Student: The target is a bacterial VOC family protein with this sequence: MRILEHCFRVHADPDHFDEAIAFYEALQGVACARRLTIAETGVRVARIGGVLLLSGTEEQLAPARPVAAIFYVDALDEAAAWLTARGAGILRAPRAVTGGANLLARHPDGLVVEYFEAASARRQGQSS

The starting minibinder is: NPFDVKANKREVKKILKKAKSDFHKKLIRKALALLDEVEKAGELTDEQEATLRTMIRAIEDRKTAEKMKAEEENN

Co-folded model of the target and the binder:
């Protein structure tokens, strides 16, 4: 498996979503690439370069608060096996999500990280 | 990957029994209402399935977050 890229997670309350976007656009010298609202929870999401910004109330953001980063991978099941073999805990097993699949892990040092495999991601060595 | 209405209904009911926050409970009850509606109608539209899959993922995420918080409090 390969780490294709990663993002830091940043959280903002509802009143500061646009302000945080502008801050990270200016900091990184890039435009916000993507923004959307998850209608079912009310959480707003923006990707700005190496930052994945989530905005909402405390109740809306509760599942996101512990997650420090997202690692994008080309083979999610291989990532799960690699992590487990090296003393990480799988906090939530691989599952299908919009656009791909994810898992949640706690690294041996305590860092909580989401691992995401986009449906469009290519991998070598898929079984068949 | 067929959407199994009865299985998902059972699973979210289990989660409701342990849910801590009012937001989590409200989301679960909304998902159960839609699952009941679909079961009675005997049909599931693509839009209903997408909504239910998103709701159930959000419910599972909150279950994980509540579990992590409980583990921290026991340390």
């Amino acid at each position: 498996m390969r780490i294709l890229e990663h993002c830091f997670r940043v959280h903002a309350d509802p009143d500061h979503f646009d302000e945080a976007i502008a801050f990270y656009e200016a900091l990184q010298g890039v435009a916000c690439a993507r923004r959307l609202t998850i209608a079912e929870t009310g959480v707003r999401v923006a990707r700005i370069g190496g930052v994945l910004l989530l905005s909402g109330t405390e109740e809306q953001l509760a599942p996101a608060r512990p997650v420090a980063a997202i690692f994008y991978v080309d083979a999610l099941d291989e990532a799960a096996a690699w992590l487990t073999a090296r003393g990480a805990g799988i906090l939530r097993a691989p599952r299908a999500v919009t656009g791909g699949a994810n898992l949640l892990a706690r690294h041996p040092d305590g860092l909580v990280v989401e691992y995401f495999e986009a449906a469009s991601a290519r991998r070598q060595g898929q079984s068949s | 990957n067929p959407f199994d209405v009865k299985a998902n209904k059972r699973e979210v009911k289990k989660i409701l029994k342990k849910a801590k926050s009012d937001f989590h409970k409200k989301l679960i009850r909304k998902a159960l209402a839609l699952l009941d509606e679909v079961e009675k109608a005997g049909e599931l539209t693509d839009e209903q399935e997408a909504t239910l899959r998103t709701m159930i993922r959000a419910i599972e995420d909150r279950k994980t977050a509540e579990k992590m918080k409980a583990e921290e409090e026991n340390n």

Tutor: All structures and binding outcomes here are computed predictions, not assay measurements.

Student: Binder T54, in helix 3, rests against target E40. What is the expected outcome of T54G?

Tutor: Probably weaker binding, so the starting design remains the baseline. The variant has no reliable placement on the target. Glycine removes the side chain that meets E40 and may also loosen the helix.

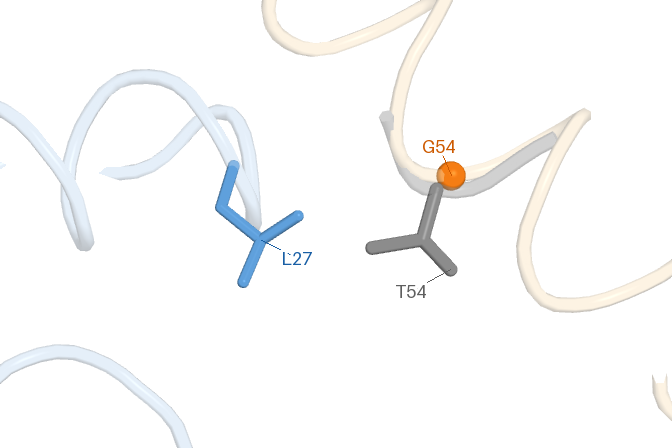
T54G is shown near target L27, with the old side chain gray, the new residue orange and the target blue. These views use one predicted model apiece and draw its polar contacts as dashes; the discussion ignores those that don't recur across predictions.

Student: Binder R57 lies against target R95 and V97. Does R57Y strengthen predicted binding?

Tutor: No, predicted binding weakens, and the baseline stays. The binder's position becomes uncertain, so contacts cannot explain why tyrosine fares worse.

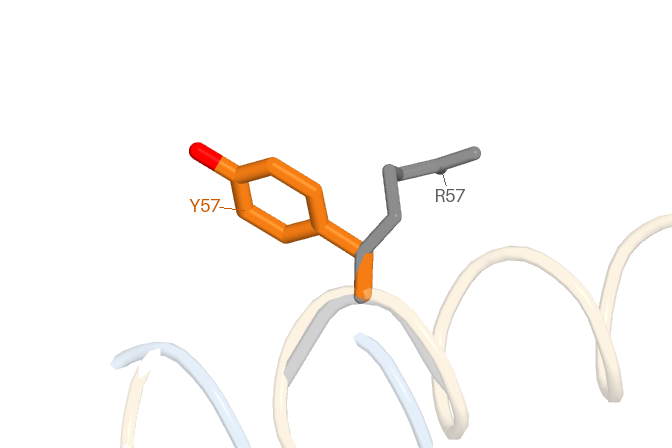
R57Y is shown with no target residue close enough to draw.

Student: Binder M55 also leans on target E40. Is M55L predicted to be worse at binding?

Tutor: No, it is predicted to be better, and it becomes the baseline. Leucine still meets E40, while binder R62 loses its hydrogen bond to the backbone of target E59. Leucine suits helices and is less flexible than methionine, so it may fit more steadily against the glutamate's carbon stem.

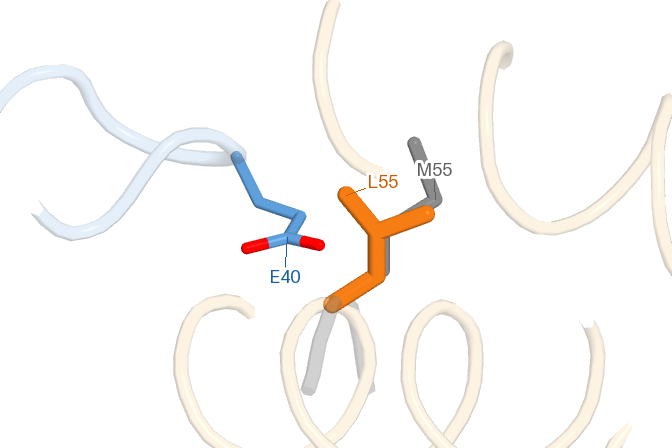
M55L is shown beside target E40.

Student: Binder R57 now hydrogen-bonds to target T98 besides touching R95 and V97, and binder A58 grazes target T41. Is R57E+A58K expected to bind less well?

Tutor: Yes, far less well in the prediction, and neither swap is kept. No dependable pose emerges. Lysine might crowd the space beside T41, but the two effects cannot be separated.

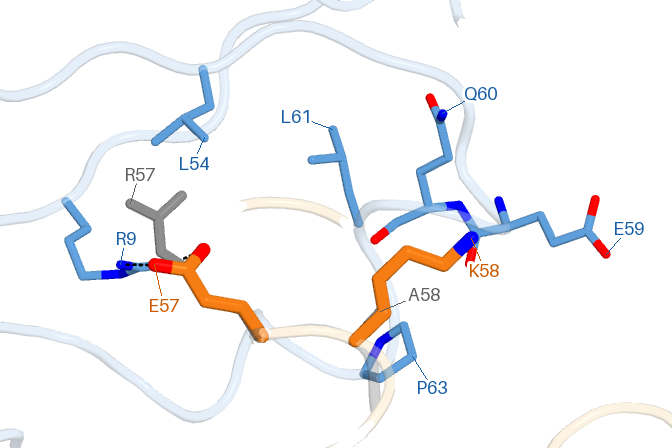
R57E+A58K is shown with target R9, L54, E59, Q60, L61 and P63.

Student: What is expected of R57I alone, replacing that same arginine beside target R95, V97 and T98?

Tutor: Probably much weaker binding, so the baseline holds. The binder has no clear placement. Isoleucine's side chain cannot hydrogen-bond to T98, though whether that causes the drop is unclear.

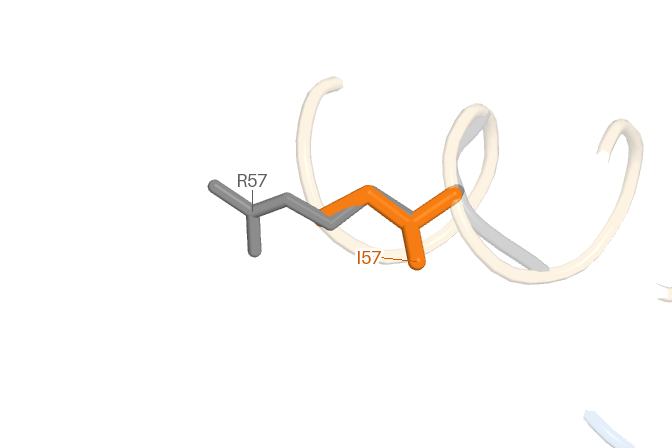
R57I is shown without any target residue in drawing range.

Student: Binder D61 forms salt bridges with target R92 and R95, binder R62 hydrogen-bonds to the backbone of target Q60, and both touch target P63. Does D61V+R62Y bring stronger predicted binding?

Tutor: No, predicted binding falls sharply, and the pair is dropped. The pose is unresolved. Valine cannot form aspartate's salt bridges, a plausible cost, although tyrosine may contribute too.

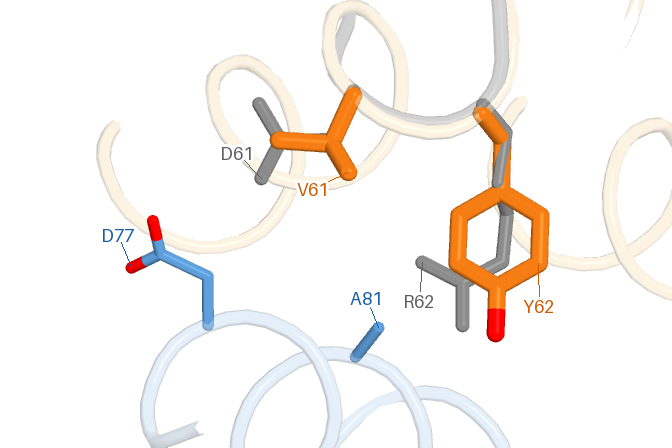
D61V+R62Y is shown with target D77 and A81.

Student: Binder T51 only brushes target E40, while binder R57 meets target R95, V97 and T98. Is T51S+R57I predicted to be worse than the baseline?

Tutor: No, this design is predicted to bind better, and both swaps join M55L in the baseline. S51 hydrogen-bonds to E40, while I57 lies against R95 and V97 without the bond to T98. Since R57I alone does so poorly, serine makes the difference in this pairing. Perhaps its unbranched side chain aims a hydroxyl at the carboxylate more easily than threonine does.

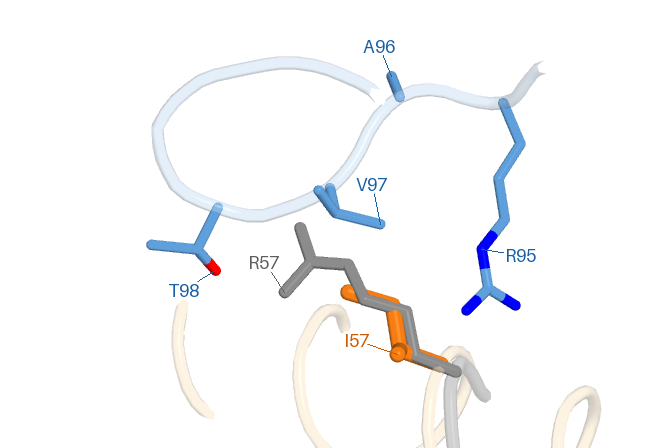
The R57I swap is shown with target R95, A96, V97 and T98.

Student: Binder D61 still touches target P63 and pairs with target R92 and R95. Is D61N expected to bind less well?

Tutor: Yes, expected binding is far weaker, so D61 stays. There is no trustworthy pose to inspect. Still, asparagine is about the size of aspartate and lacks its charge, which suggests that the negative charge beside those arginines matters.

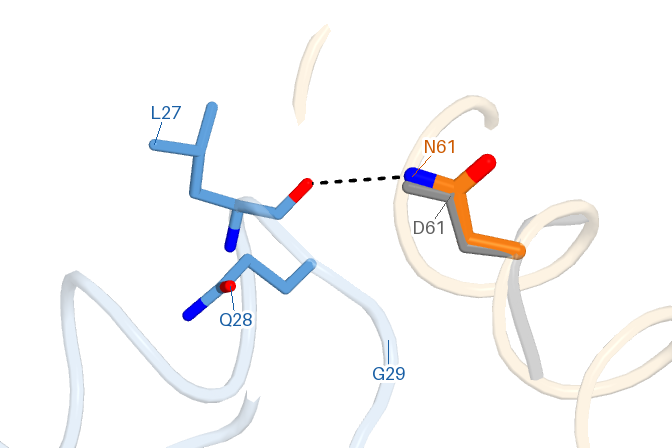
D61N is shown with target L27, Q28 and G29.

Student: Binder L55 sits against target E40. What is the expected outcome of L55N?

Tutor: Probably a large loss of binding, and leucine is retained. The binder's placement is doubtful. Short, polar asparagine likely supplies less packing than leucine or methionine, and it is less comfortable in a helix.

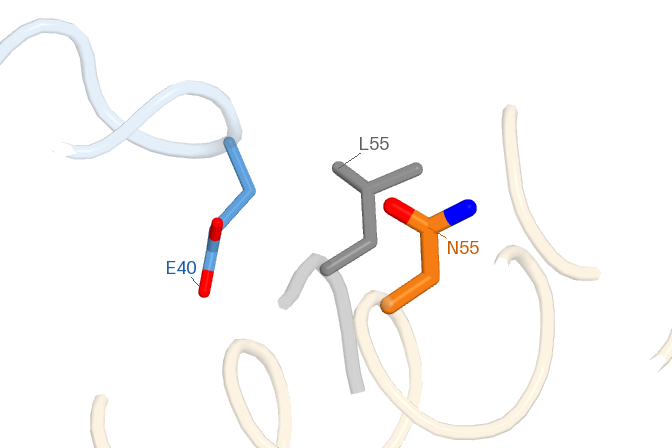
L55N is shown beside target E40.

Student: Binder I57 contacts target R95 and V97, and binder M68 contacts target L91. Does I57E+M68F strengthen modelled binding?

Tutor: No, modelled binding weakens greatly, leaving the baseline unchanged. E57 keeps the contacts with R95 and V97 and hydrogen-bonds to the side chain and backbone of target T98. F68, however, finds no lasting contact. Losing methionine's nonpolar packing may outweigh the new bonds, though neither swap is isolated.

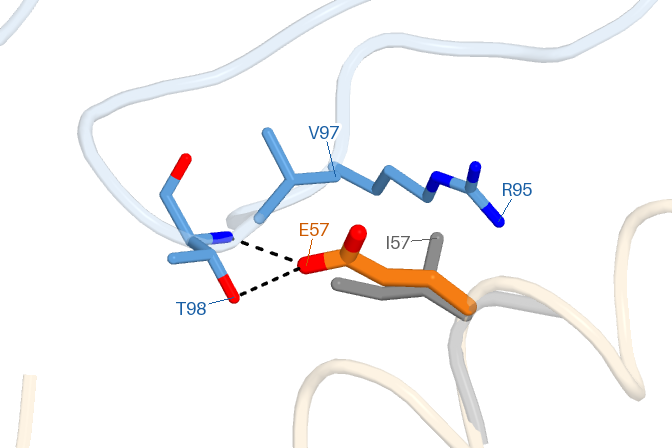
The I57E swap is shown with target R95, V97 and T98.

Student: Binder R62 bonds to the backbone of target Q60 and rests on P63, while binder T64 skims target L91, R92 and L104. Is R62V+T64Q predicted to be worse?

Tutor: Yes, it is predicted to be far worse, and both swaps are discarded. With no settled pose, the cause is uncertain. Valine may be too short to cover P63, or glutamine may fit poorly at position 64.

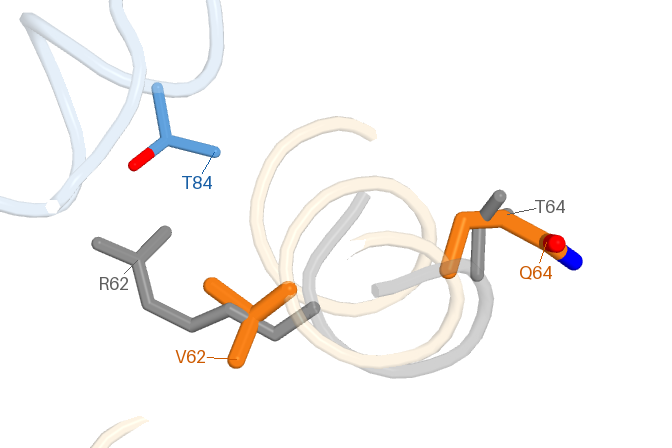
R62V+T64Q is shown with target T84.

Student: R62F replaces that same arginine beside target Q60 and P63. Is it expected to bind less well?

Tutor: No, it is expected to bind better, and F62 enters the baseline. The ring gives up the bond to Q60 but stays on P63, and the backbone of binder I57 gains a hydrogen bond to target R95. Aromatic faces often pack favorably against proline rings, which may explain the gain.

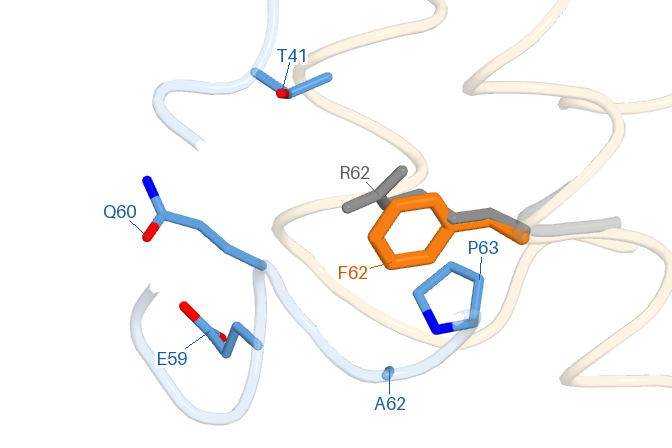
R62F is shown with target T41, E59, Q60, A62 and P63.

Student: Binder T54 presses on target E40, and binder F62 on target P63. What is expected from T54G+F62W?

Tutor: Probably diminished binding, so neither carries forward. Tryptophan spreads across target T41, Q60, A62 and P63, but glycine hardly reaches E40. Binder S51 also loses its bond to E40, and binder F23 loses contact with target E59. T54G is unfavorable alone in the starting design, so it may be responsible, leaving tryptophan's own effect unknown.

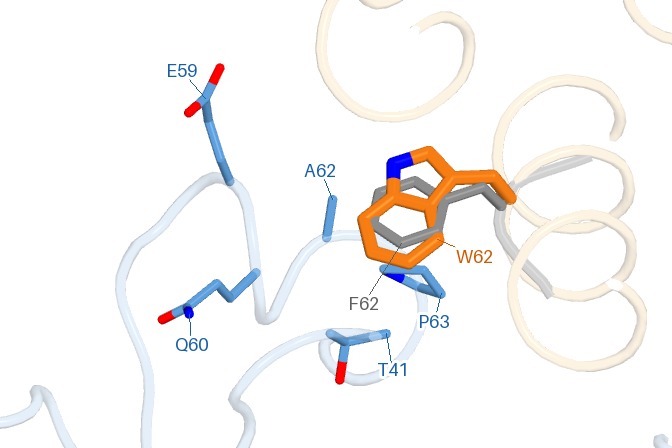
The F62W swap is shown with target T41, E59, Q60, A62 and P63.

Student: Binder D22, in helix 2, makes only glancing contact with target E59. Does D22A bring stronger predicted binding?

Tutor: No, predicted binding is much weaker, and D22 remains. The variant has no convincing pose, and so faint a contact does not explain the loss. Aspartate might stabilize the start of helix 2, but that is conjecture.

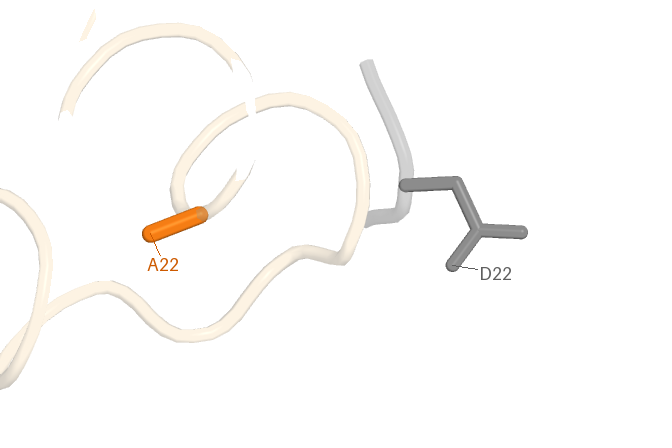
D22A is shown with no target residue near enough to include.

Student: Binder L27 touches target T41, and binder E60 forms a salt bridge with target R95. Is L27M+E60I predicted to be worse at binding?

Tutor: No, it is predicted to be about equivalent, and the baseline stays. M27 has no consistent target contact, while I60 trades the salt bridge for packing against target R92 and R95. Binder N8 gains a hydrogen bond and binder E11 a salt bridge, both to R95, and binder R53 meets target A96. Meanwhile, binder F23 leaves T41, and binder I57 loses its backbone bond to R95 and its contact with target V97. These gains and losses may roughly cancel.

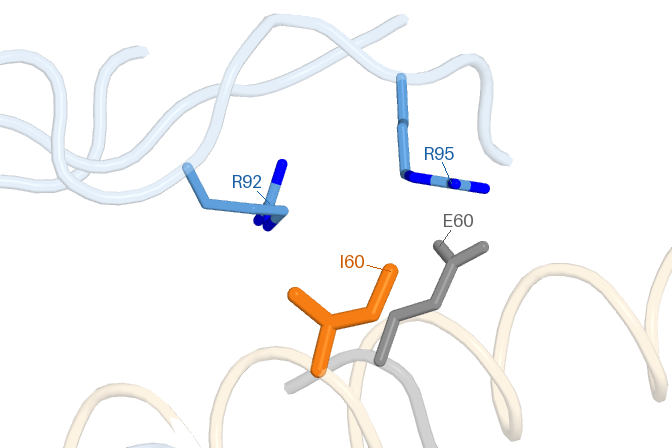
The E60I swap is shown with target R92 and R95.

Student: With binder E60 paired to target R95 and binder F62 on target P63, is E60Y+F62Y expected to bind less well?

Tutor: Yes, less well by the prediction, so both swaps are set aside. Y62 stays on P63 and hydrogen-bonds to the backbones of target E59 and Q60, but Y60 scarcely meets R95. Losing the salt bridge with little packing in return may be the cost, though either tyrosine could contribute.

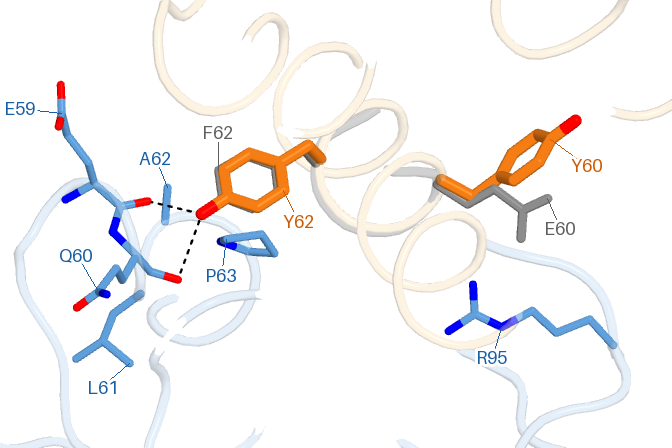
E60Y+F62Y is shown with target E59, Q60, L61, A62, P63 and R95.

Student: Binder S51 hydrogen-bonds to target E40. What is the expected outcome of S51M?

Tutor: Probably weaker binding, so serine stays. Methionine only brushes E40 and has no hydroxyl to offer, which supports the idea that this position benefits from a well-placed hydrogen bond.

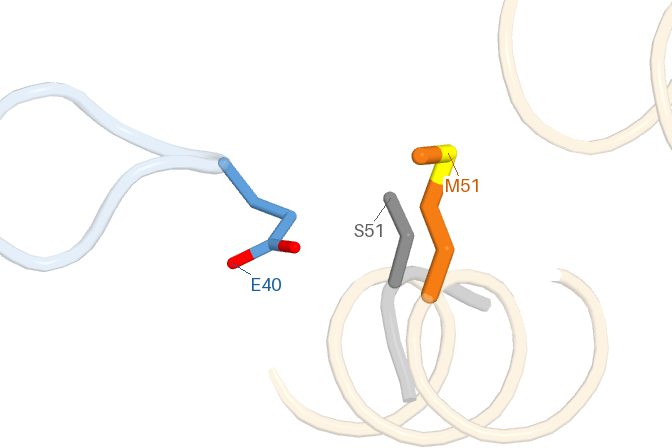
S51M is shown beside target E40.

Student: Which design comes out best overall?

Tutor: The one carrying T51S+M55L+R57I+R62F, which is predicted to bind far better than the start and has a confidently modelled interface. Its sequence is: NPFDVKANKREVKKILKKAKSDFHKKLIRKALALLDEVEKAGELTDEQEASLRTLIIAIEDFKTAEKMKAEEENN

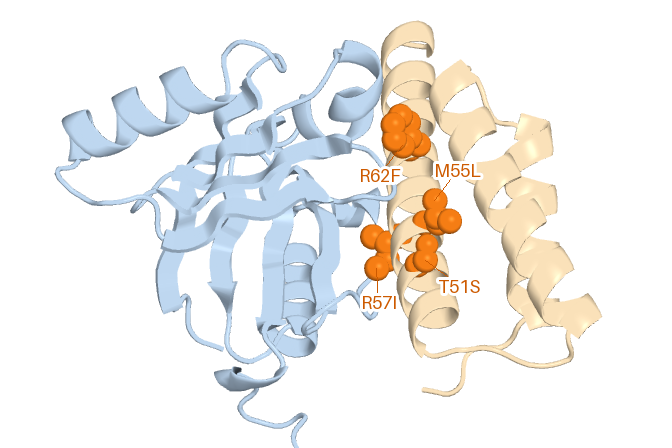
The whole final complex is shown with the target pale blue, the binder pale orange and the side chains that differ from the start as orange spheres.

Student: What does this target want from a binder?

Tutor: The predictions favor an interface carried by binder helix 3. Facing target E40, they favor a small hydrogen-bond donor, serine, at 51, with threonine at 54 and nonpolar leucine at 55 for packing. Facing target R92 and R95, they favor a negative charge at binder 61. Binder E60 also pairs with R95, though it appears replaceable when other contacts compensate. Isoleucine at 57 lies on target V97, but is favored only alongside S51.

Against target P63, the predictions favor aromatic phenylalanine at binder 62, with binder A65 nearby. Binder T64 and M68 cover target L91, and the flexible methionine also reaches target P66 and V112. From helix 2, binder F23 and L27 rest on target T41.

The predictions argue against glycine at 54, asparagine at 55 or 61, methionine at 51, alanine at 22, and tyrosine or isoleucine as a lone swap at 57. They also favor preserving the existing contacts, since designs that add hydrogen bonds while giving up packing or a salt bridge elsewhere can fare worse.